The target is a putative Fe-Mo cluster-binding NifX family protein from bacteria.

Target sequence: MKIAIPAEEKSMDSNINESFGRTPYILLYNTITKESEFLDNSAVVAQGGAGVRVAQVVADNGIKALITLRCGENAEKALNSAEVLIYKGINETVKRNIEKFIAEELYLLDEFHEGFHGH

Starting minibinder sequence: LSLEERIRLVSEALLELRKVEASLMRKRSEVKNPDKLARKFKQALADGKATIRDVRDEKLTEAQFQARLAHVQRQVGEVRALAAQ

Co-folded model of the target and the binder:
Amino acid sequence: MKIAIPAEEKSMDSNINESFGRTPYILLYNTITKESEFLDNSAVVAQGGAGVRVAQVVADNGIKALITLRCGENAEKALNSAEVLIYKGINETVKRNIEKFIAEELYLLDEFHEGFHGH
Amino acid sequence: LSLEERIRLVSEALLELRKVEASLMRKRSEVKNPDKLARKFKQALADGKATIRDVRDEKLTEAQFQARLAHVQRQVGEVRALAAQ
């Protein structure tokens, strides 16, 4: 399946980014084929409504699951409407988060925050 | 079936299980038999995880894999039905 992970850099060895809606990169990863692609998220974030727009980009790329440390309520609603599952990531590398996901060792994210201007 | 295809099929069944979980977390609807639902959910997840592990370890014949997959799919269907009561 295809999954999405916010990344601090264009590398699977980089850490998962804490801010899904403001992350500089989003890794798109196919857990079956092991194909990966990094999306440059800066243009999407610059348009405003960042979490919701990133959620739309994720949904439009056939993503079935997002792994993130945090997610805003508006982004959560957009992802749920697209049937994208939201998993609680660990504050480690993107690669480590992928390993945990494939092993079924991650749980669904169950806390969401209000979106704030500028964060 | 190839290793990749076997993992895909079990992962899709577990994705459906996770969709039920996500729906219950968002809804405040009362579940008729929550203890049974919780037990069946835990069993389905554990059996699916064990099946993925055994596929990766190349421990299953095609017939054994199909039996394991059908079992997990049946468990997911039961969980979905309990959640809809």

Every structure and every verdict on binding here is computed rather than measured.

Problem: In the binder's first helix, R26 rests against target N80. Is the swap R26E likely to hurt the interaction?

Solution: Yes, it likely hurts badly. The variant cannot be placed reliably on the target. One possible cause is repulsion between the new glutamate and nearby target E76. The starting design remains the reference, the best design so far, on which each round builds.

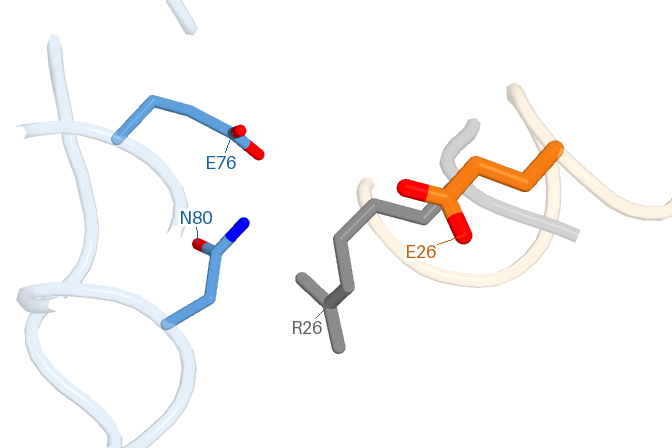
R26E overlaid on the earlier pose near target E76 and N80, with the old side chain gray, the new one orange and target residues blue. The close-ups each come from a single predicted structure, whose polar contacts are dashed; the description keeps to bonds found in a majority of the models.

Problem: Does R26N, a neutral replacement at the same contact with target N80, improve binding?

Solution: No, predicted binding is far worse, again without a dependable pose. Avoiding a negative charge is not enough, which suggests that arginine's reach or positive charge matters. R26 stays.

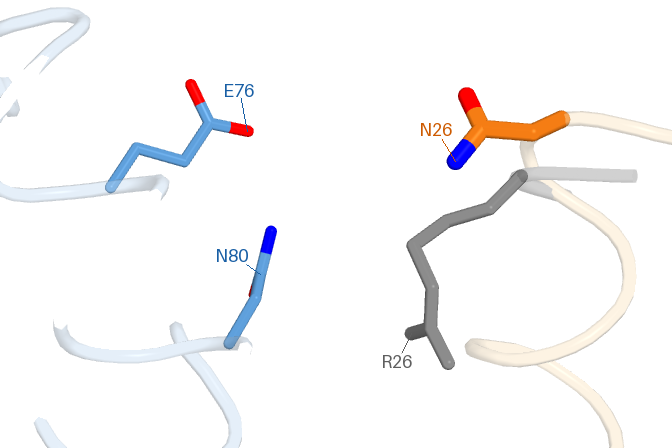
R26N beside target E76 and N80.

Problem: On the first helix, binder L14 touches target E104, while binder L15 lies against target M1, K64 and L85. Does combining L14I and L15F compromise binding?

Solution: No, it is a predicted improvement and becomes the reference. Both positions keep their partners, although binder E4 leaves target I32 and binder R18 loses its salt bridge to target E104. The aromatic ring may fill its largely nonpolar patch better, but this round cannot separate the swaps.

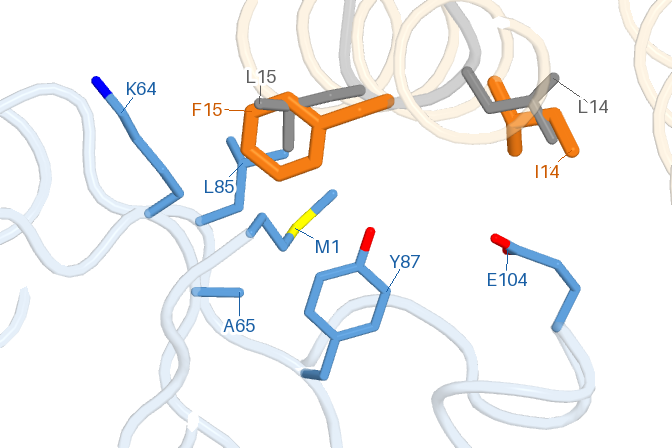
L14I and L15F with target M1, K64, L85 and E104.

Problem: Binder M25, on the first helix, lies against target L108 and D110. How does M25V compare with the reference?

Solution: It probably underperforms, so M25 stays. Valine touches target D110 and H113 but no longer L108, suggesting that methionine's length supplies a useful hydrophobic contact.

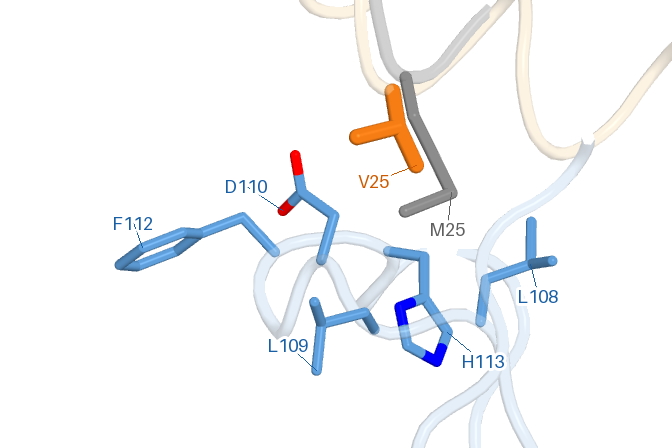
M25V with target L108, D110 and H113.

Problem: Consider K19A, which trims a first-helix lysine touching target L85. Does it raise, lower or preserve binding?

Solution: It roughly preserves predicted binding, and the reference is unchanged. Alanine still meets target L85, so lysine's charged tip seems dispensable.

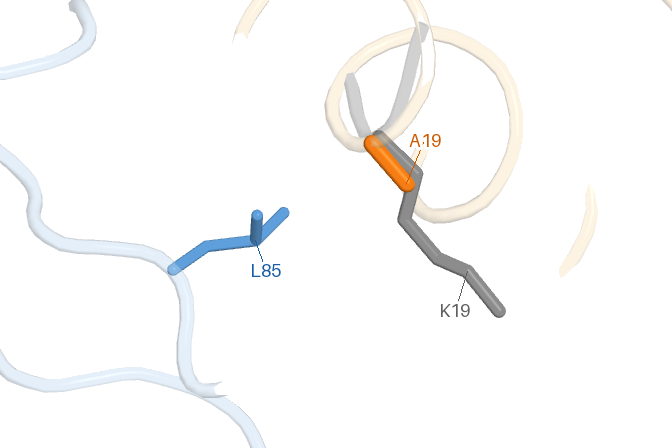
K19A beside target L85.

Problem: Binder A22, on the first helix, only grazes target L85 and L108. Is A22I likely to hurt the interaction?

Solution: Yes, it likely hurts a great deal and is dropped. Isoleucine presses on both leucines, but the binder shifts. Its R18 loses a hydrogen bond to the backbone of target L106, and its K19 leaves target L85. The added bulk may wedge the surfaces apart.

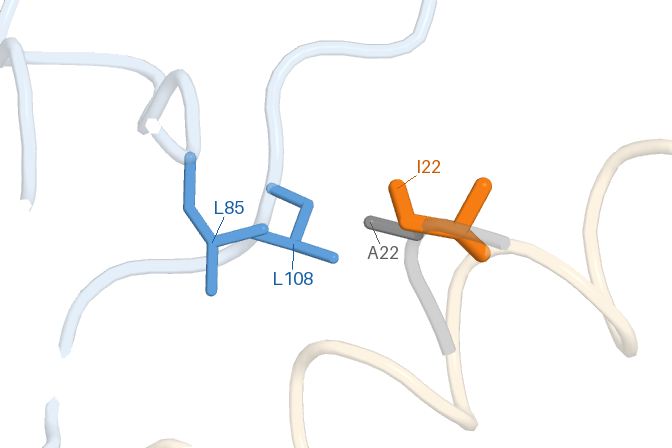
A22I with target L85 and L108.

Problem: Binder F15 covers target M1, K64 and L85, and binder M25 meets target L108 and D110. Does F15L with M25I improve binding?

Solution: No, predicted binding is worse, and neither is kept. Both positions retain their partners, binder E4 and I7 pick up target I32, and binder R18 regains its salt bridge to target E104. These contacts do not explain the decline.

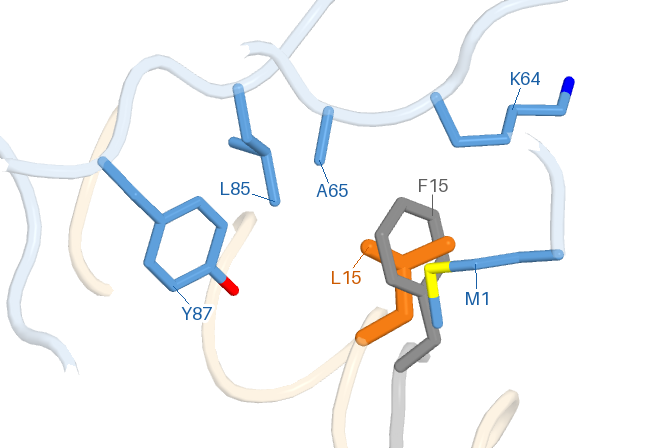
F15L among target M1, K64 and L85.

Problem: F41, in the binder's second helix, has no lasting contact with the target. Does F41L compromise binding?

Solution: No, it is a computed improvement and is carried forward. Leucine makes no steady contact either, but binder I52 now meets target E104. The swap may act indirectly, by changing how the helices settle together.

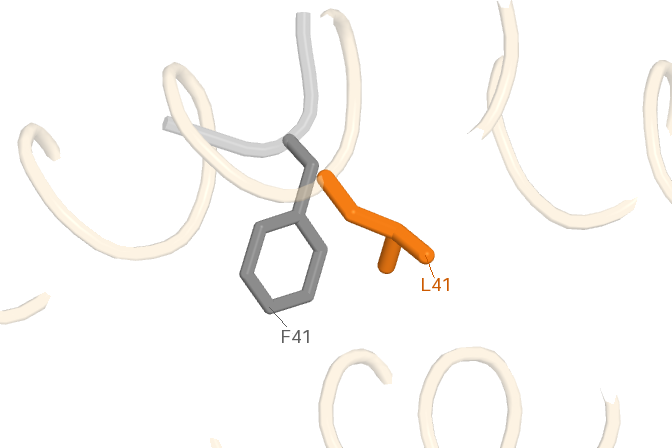
F41L, with no target residue close enough to show.

Problem: Binder I14 touches target E104, binder R18 hydrogen-bonds to the backbone of target L106, and binder R26 meets target N80. How does a variant with I14R, R18M and R26Y compare with the reference?

Solution: It probably underperforms and is set aside. The new arginine forms a salt bridge with target E104, and methionine lies against target M1, L85 and Y87. Tyrosine touches target L108 and bonds to the L109 backbone. However, the pose moves, and among other changes the backbone bonds to target L106 and I102 disappear. Those losses may outweigh the gains, though no single swap can be blamed.

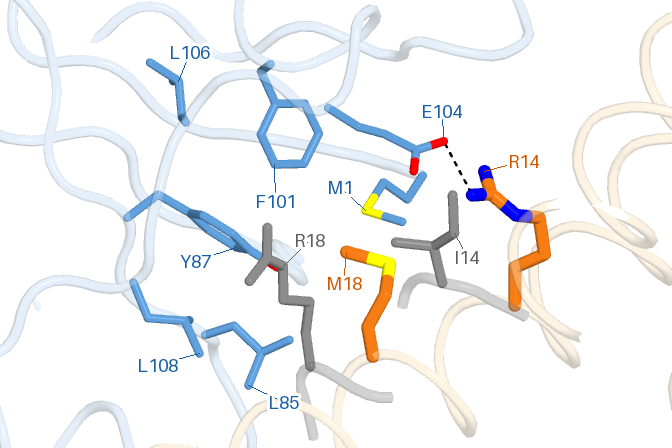
I14R and R18M with target M1, L85, Y87, E104 and L106.

Problem: Consider R53D, at a second-helix position with no steady target contact. Does it raise, lower or preserve binding?

Solution: It raises predicted binding and joins the reference. Aspartate has no firm partner either, but binder K49 gains a hydrogen bond to the backbone of target A103. A negative charge one helical turn away may help position that lysine.

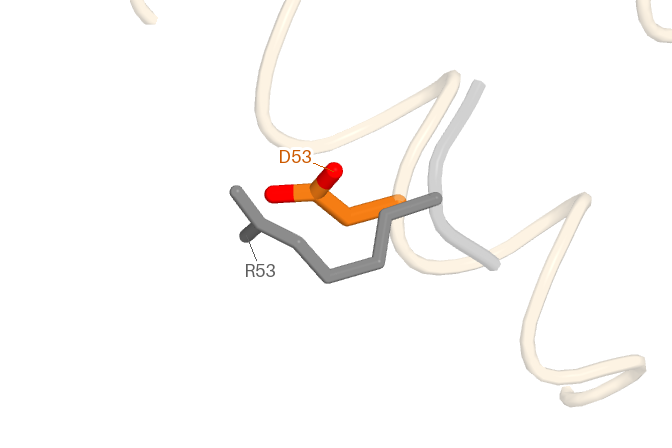
R53D, with no target residue near enough to draw.

Problem: On the first helix, E4 grazes target K34, binder I14 meets target E104, and binder F15 covers target M1, K64 and L85. Are E4V, I14Y and F15L together likely to hurt the interaction?

Solution: Yes, they likely hurt severely, and the reference stands. No trustworthy pose emerges, so contacts cannot show which swap is responsible.

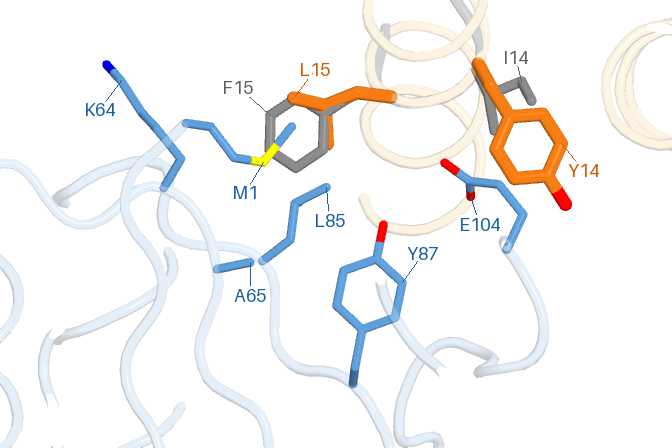
I14Y and F15L overlaid on the earlier pose near target M1, K64, L85 and E104.

Problem: Binder I14 rests on target E104. Does I14E improve binding?

Solution: No, it makes predicted binding far worse and is discarded. The new glutamate still touches target E104, bringing like charges together, and repulsion is the likely cause. Binder R56 also loses its hold on target I102.

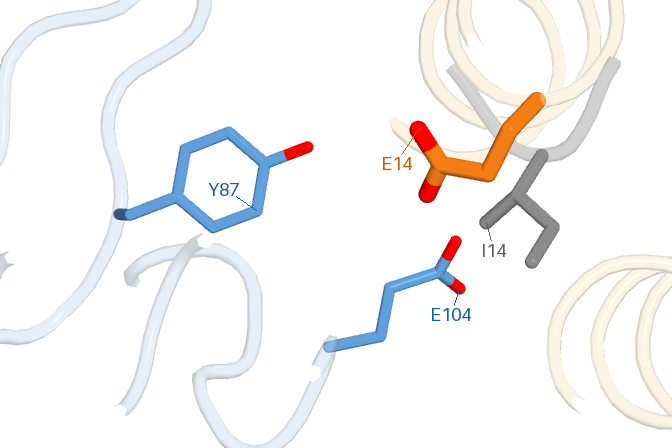
I14E with target Y87 and E104.

Problem: Binder R8, on the first helix, touches target I32. On the second, K49 bonds to the backbone of target A103, and binder R56 both touches target I102 and bonds to its backbone. Do R8F, K49Q and R56L compromise binding?

Solution: Yes, they are predicted to, and none is kept. Phenylalanine retains target I32, glutamine keeps the backbone bond and adds target E104, and leucine moves to target A103. Leucine's side chain cannot hydrogen-bond, which may contribute, but the effects are entangled.

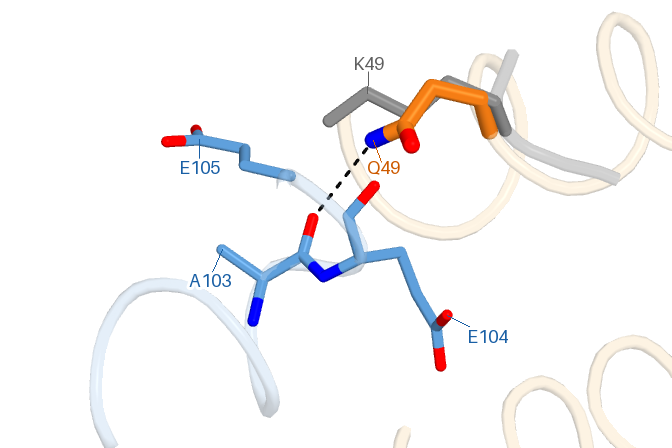
K49Q with target A103, E104 and E105.

Problem: Binder I14 and second-helix I52 both touch target E104, while binder K40, also on the second helix, has no regular target partner. How does combining I14V, K40E and I52H affect the design?

Solution: It probably outperforms the reference, and it takes over that role. Valine keeps target E104, and the new glutamate makes no steady contact. Histidine lies against target A103 and E104 and bonds to the I102 backbone, which binder R56 releases. Its ability to both pack and hydrogen-bond may help, although the credit belongs to the set.

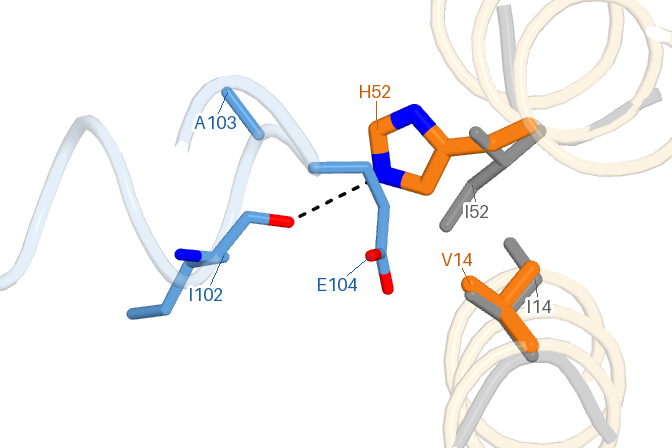
I52H and I14V with target I102, A103 and E104.

Problem: Consider E21Y, at a first-helix glutamate lying against target L108. Does it raise, lower or preserve binding?

Solution: It sharply lowers predicted binding, so E21 stays. Tyrosine reaches target L108 and E111, but binder M25 loses target L108, and binder R18 trades its bond to target L106 for contact with target Y87. The ring probably crowds its neighbours.

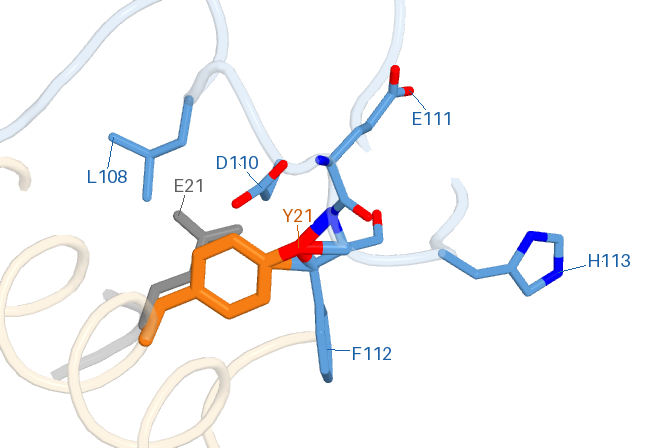
E21Y with target L108, D110 and E111.

Problem: Binder F15 sits against target M1, K64 and L85. Is F15L alone likely to hurt the interaction?

Solution: Yes, it likely does, and F15 is retained. Leucine keeps target M1 and L85 but loses K64, while binder R18 adds target Y87 and L108. Leucine does reach target K64 in earlier variants, so the ring's advantage probably lies in fuller coverage of the whole patch.

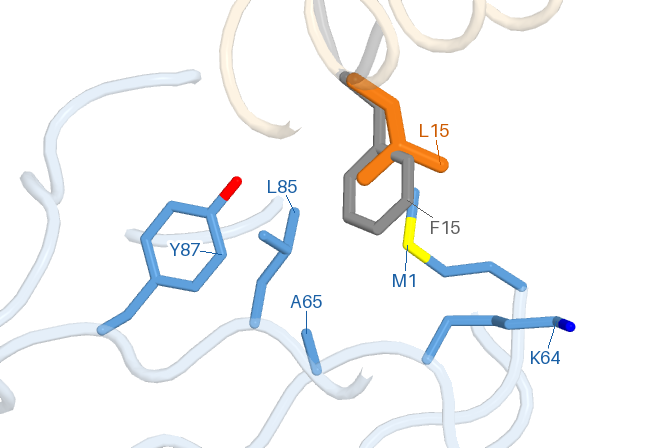
F15L with target M1, K64, L85 and Y87.

Problem: Binder R18 and H52 bond to the backbones of target L106 and I102, respectively. The histidine also touches target A103 and E104, and binder D53 skims target A103. Does combining R18A, H52Y and D53A improve binding?

Solution: No, predicted binding is far worse, with no reliable placement, and the reference holds. Replacing both backbone-binding residues at once is a plausible cause, though their shares are unknown.

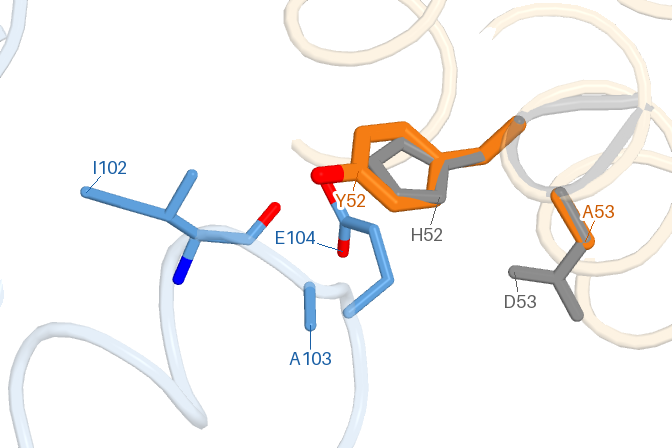
H52Y and D53A overlaid on the earlier pose near target I102, A103 and E104.

Problem: Binder A22 lightly brushes target L85 and L108. Does A22V compromise binding?

Solution: Yes, it is expected to, so alanine stays. Valine contacts both leucines, binder R18 gains target L108, and binder R26 forms a salt bridge with target E76. Despite these additions, the position seems short of room: valine fares worse than alanine, and the larger isoleucine far worse.

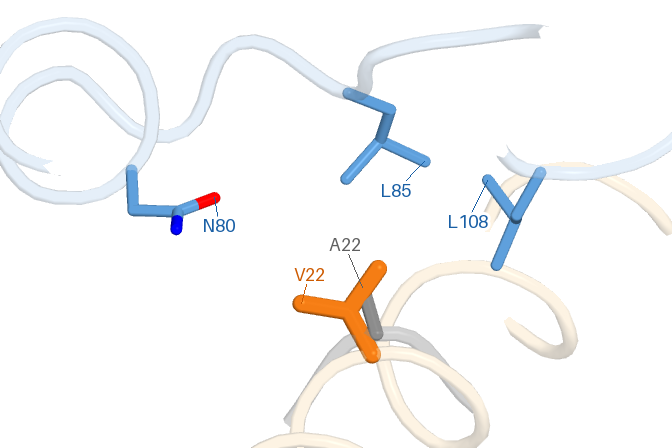
A22V with target N80, L85 and L108.

The best design overall carries L14V, L15F, K40E, F41L, I52H and R53D. It is predicted to bind far better than the start, with a confidently modelled interface.

Final sequence: LSLEERIRLVSEAVFELRKVEASLMRKRSEVKNPDKLARELKQALADGKATHDDVRDEKLTEAQFQARLAHVQRQVGEVRALAAQ

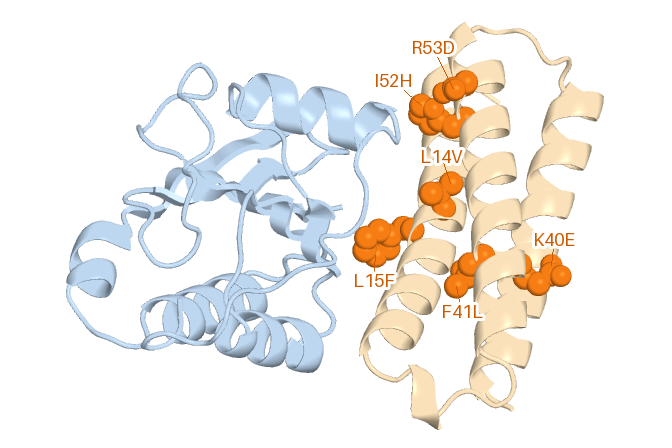
The final complex, with the target pale blue, the binder pale orange and side chains that differ from the start as orange spheres.

On the binder's first helix, the predictions favor phenylalanine at 15 against target M1, K64 and L85, methionine at 25 reaching target L108 and D110, and arginine at 26 beside target N80. A compact nonpolar residue at 14 suits the contact with target E104, and the best design keeps R8 against target I32 and binder E21 against target L108.

They also favor side chains that donate hydrogen bonds to the target's backbone: arginine at 18 to target L106, lysine at 49 to target A103 and histidine at 52 to target I102, although none is swapped in isolation. Leucine at 41 and aspartate at 53 appear to help indirectly, while position 19 tolerates alanine.

The predictions argue against glutamate at 14, glutamate or asparagine at 26, tyrosine at 21, shrinking 15 or 25, and enlarging the alanine at 22. On this target, extra contacts are a poor guide to predicted binding, especially when they displace existing backbone hydrogen bonds.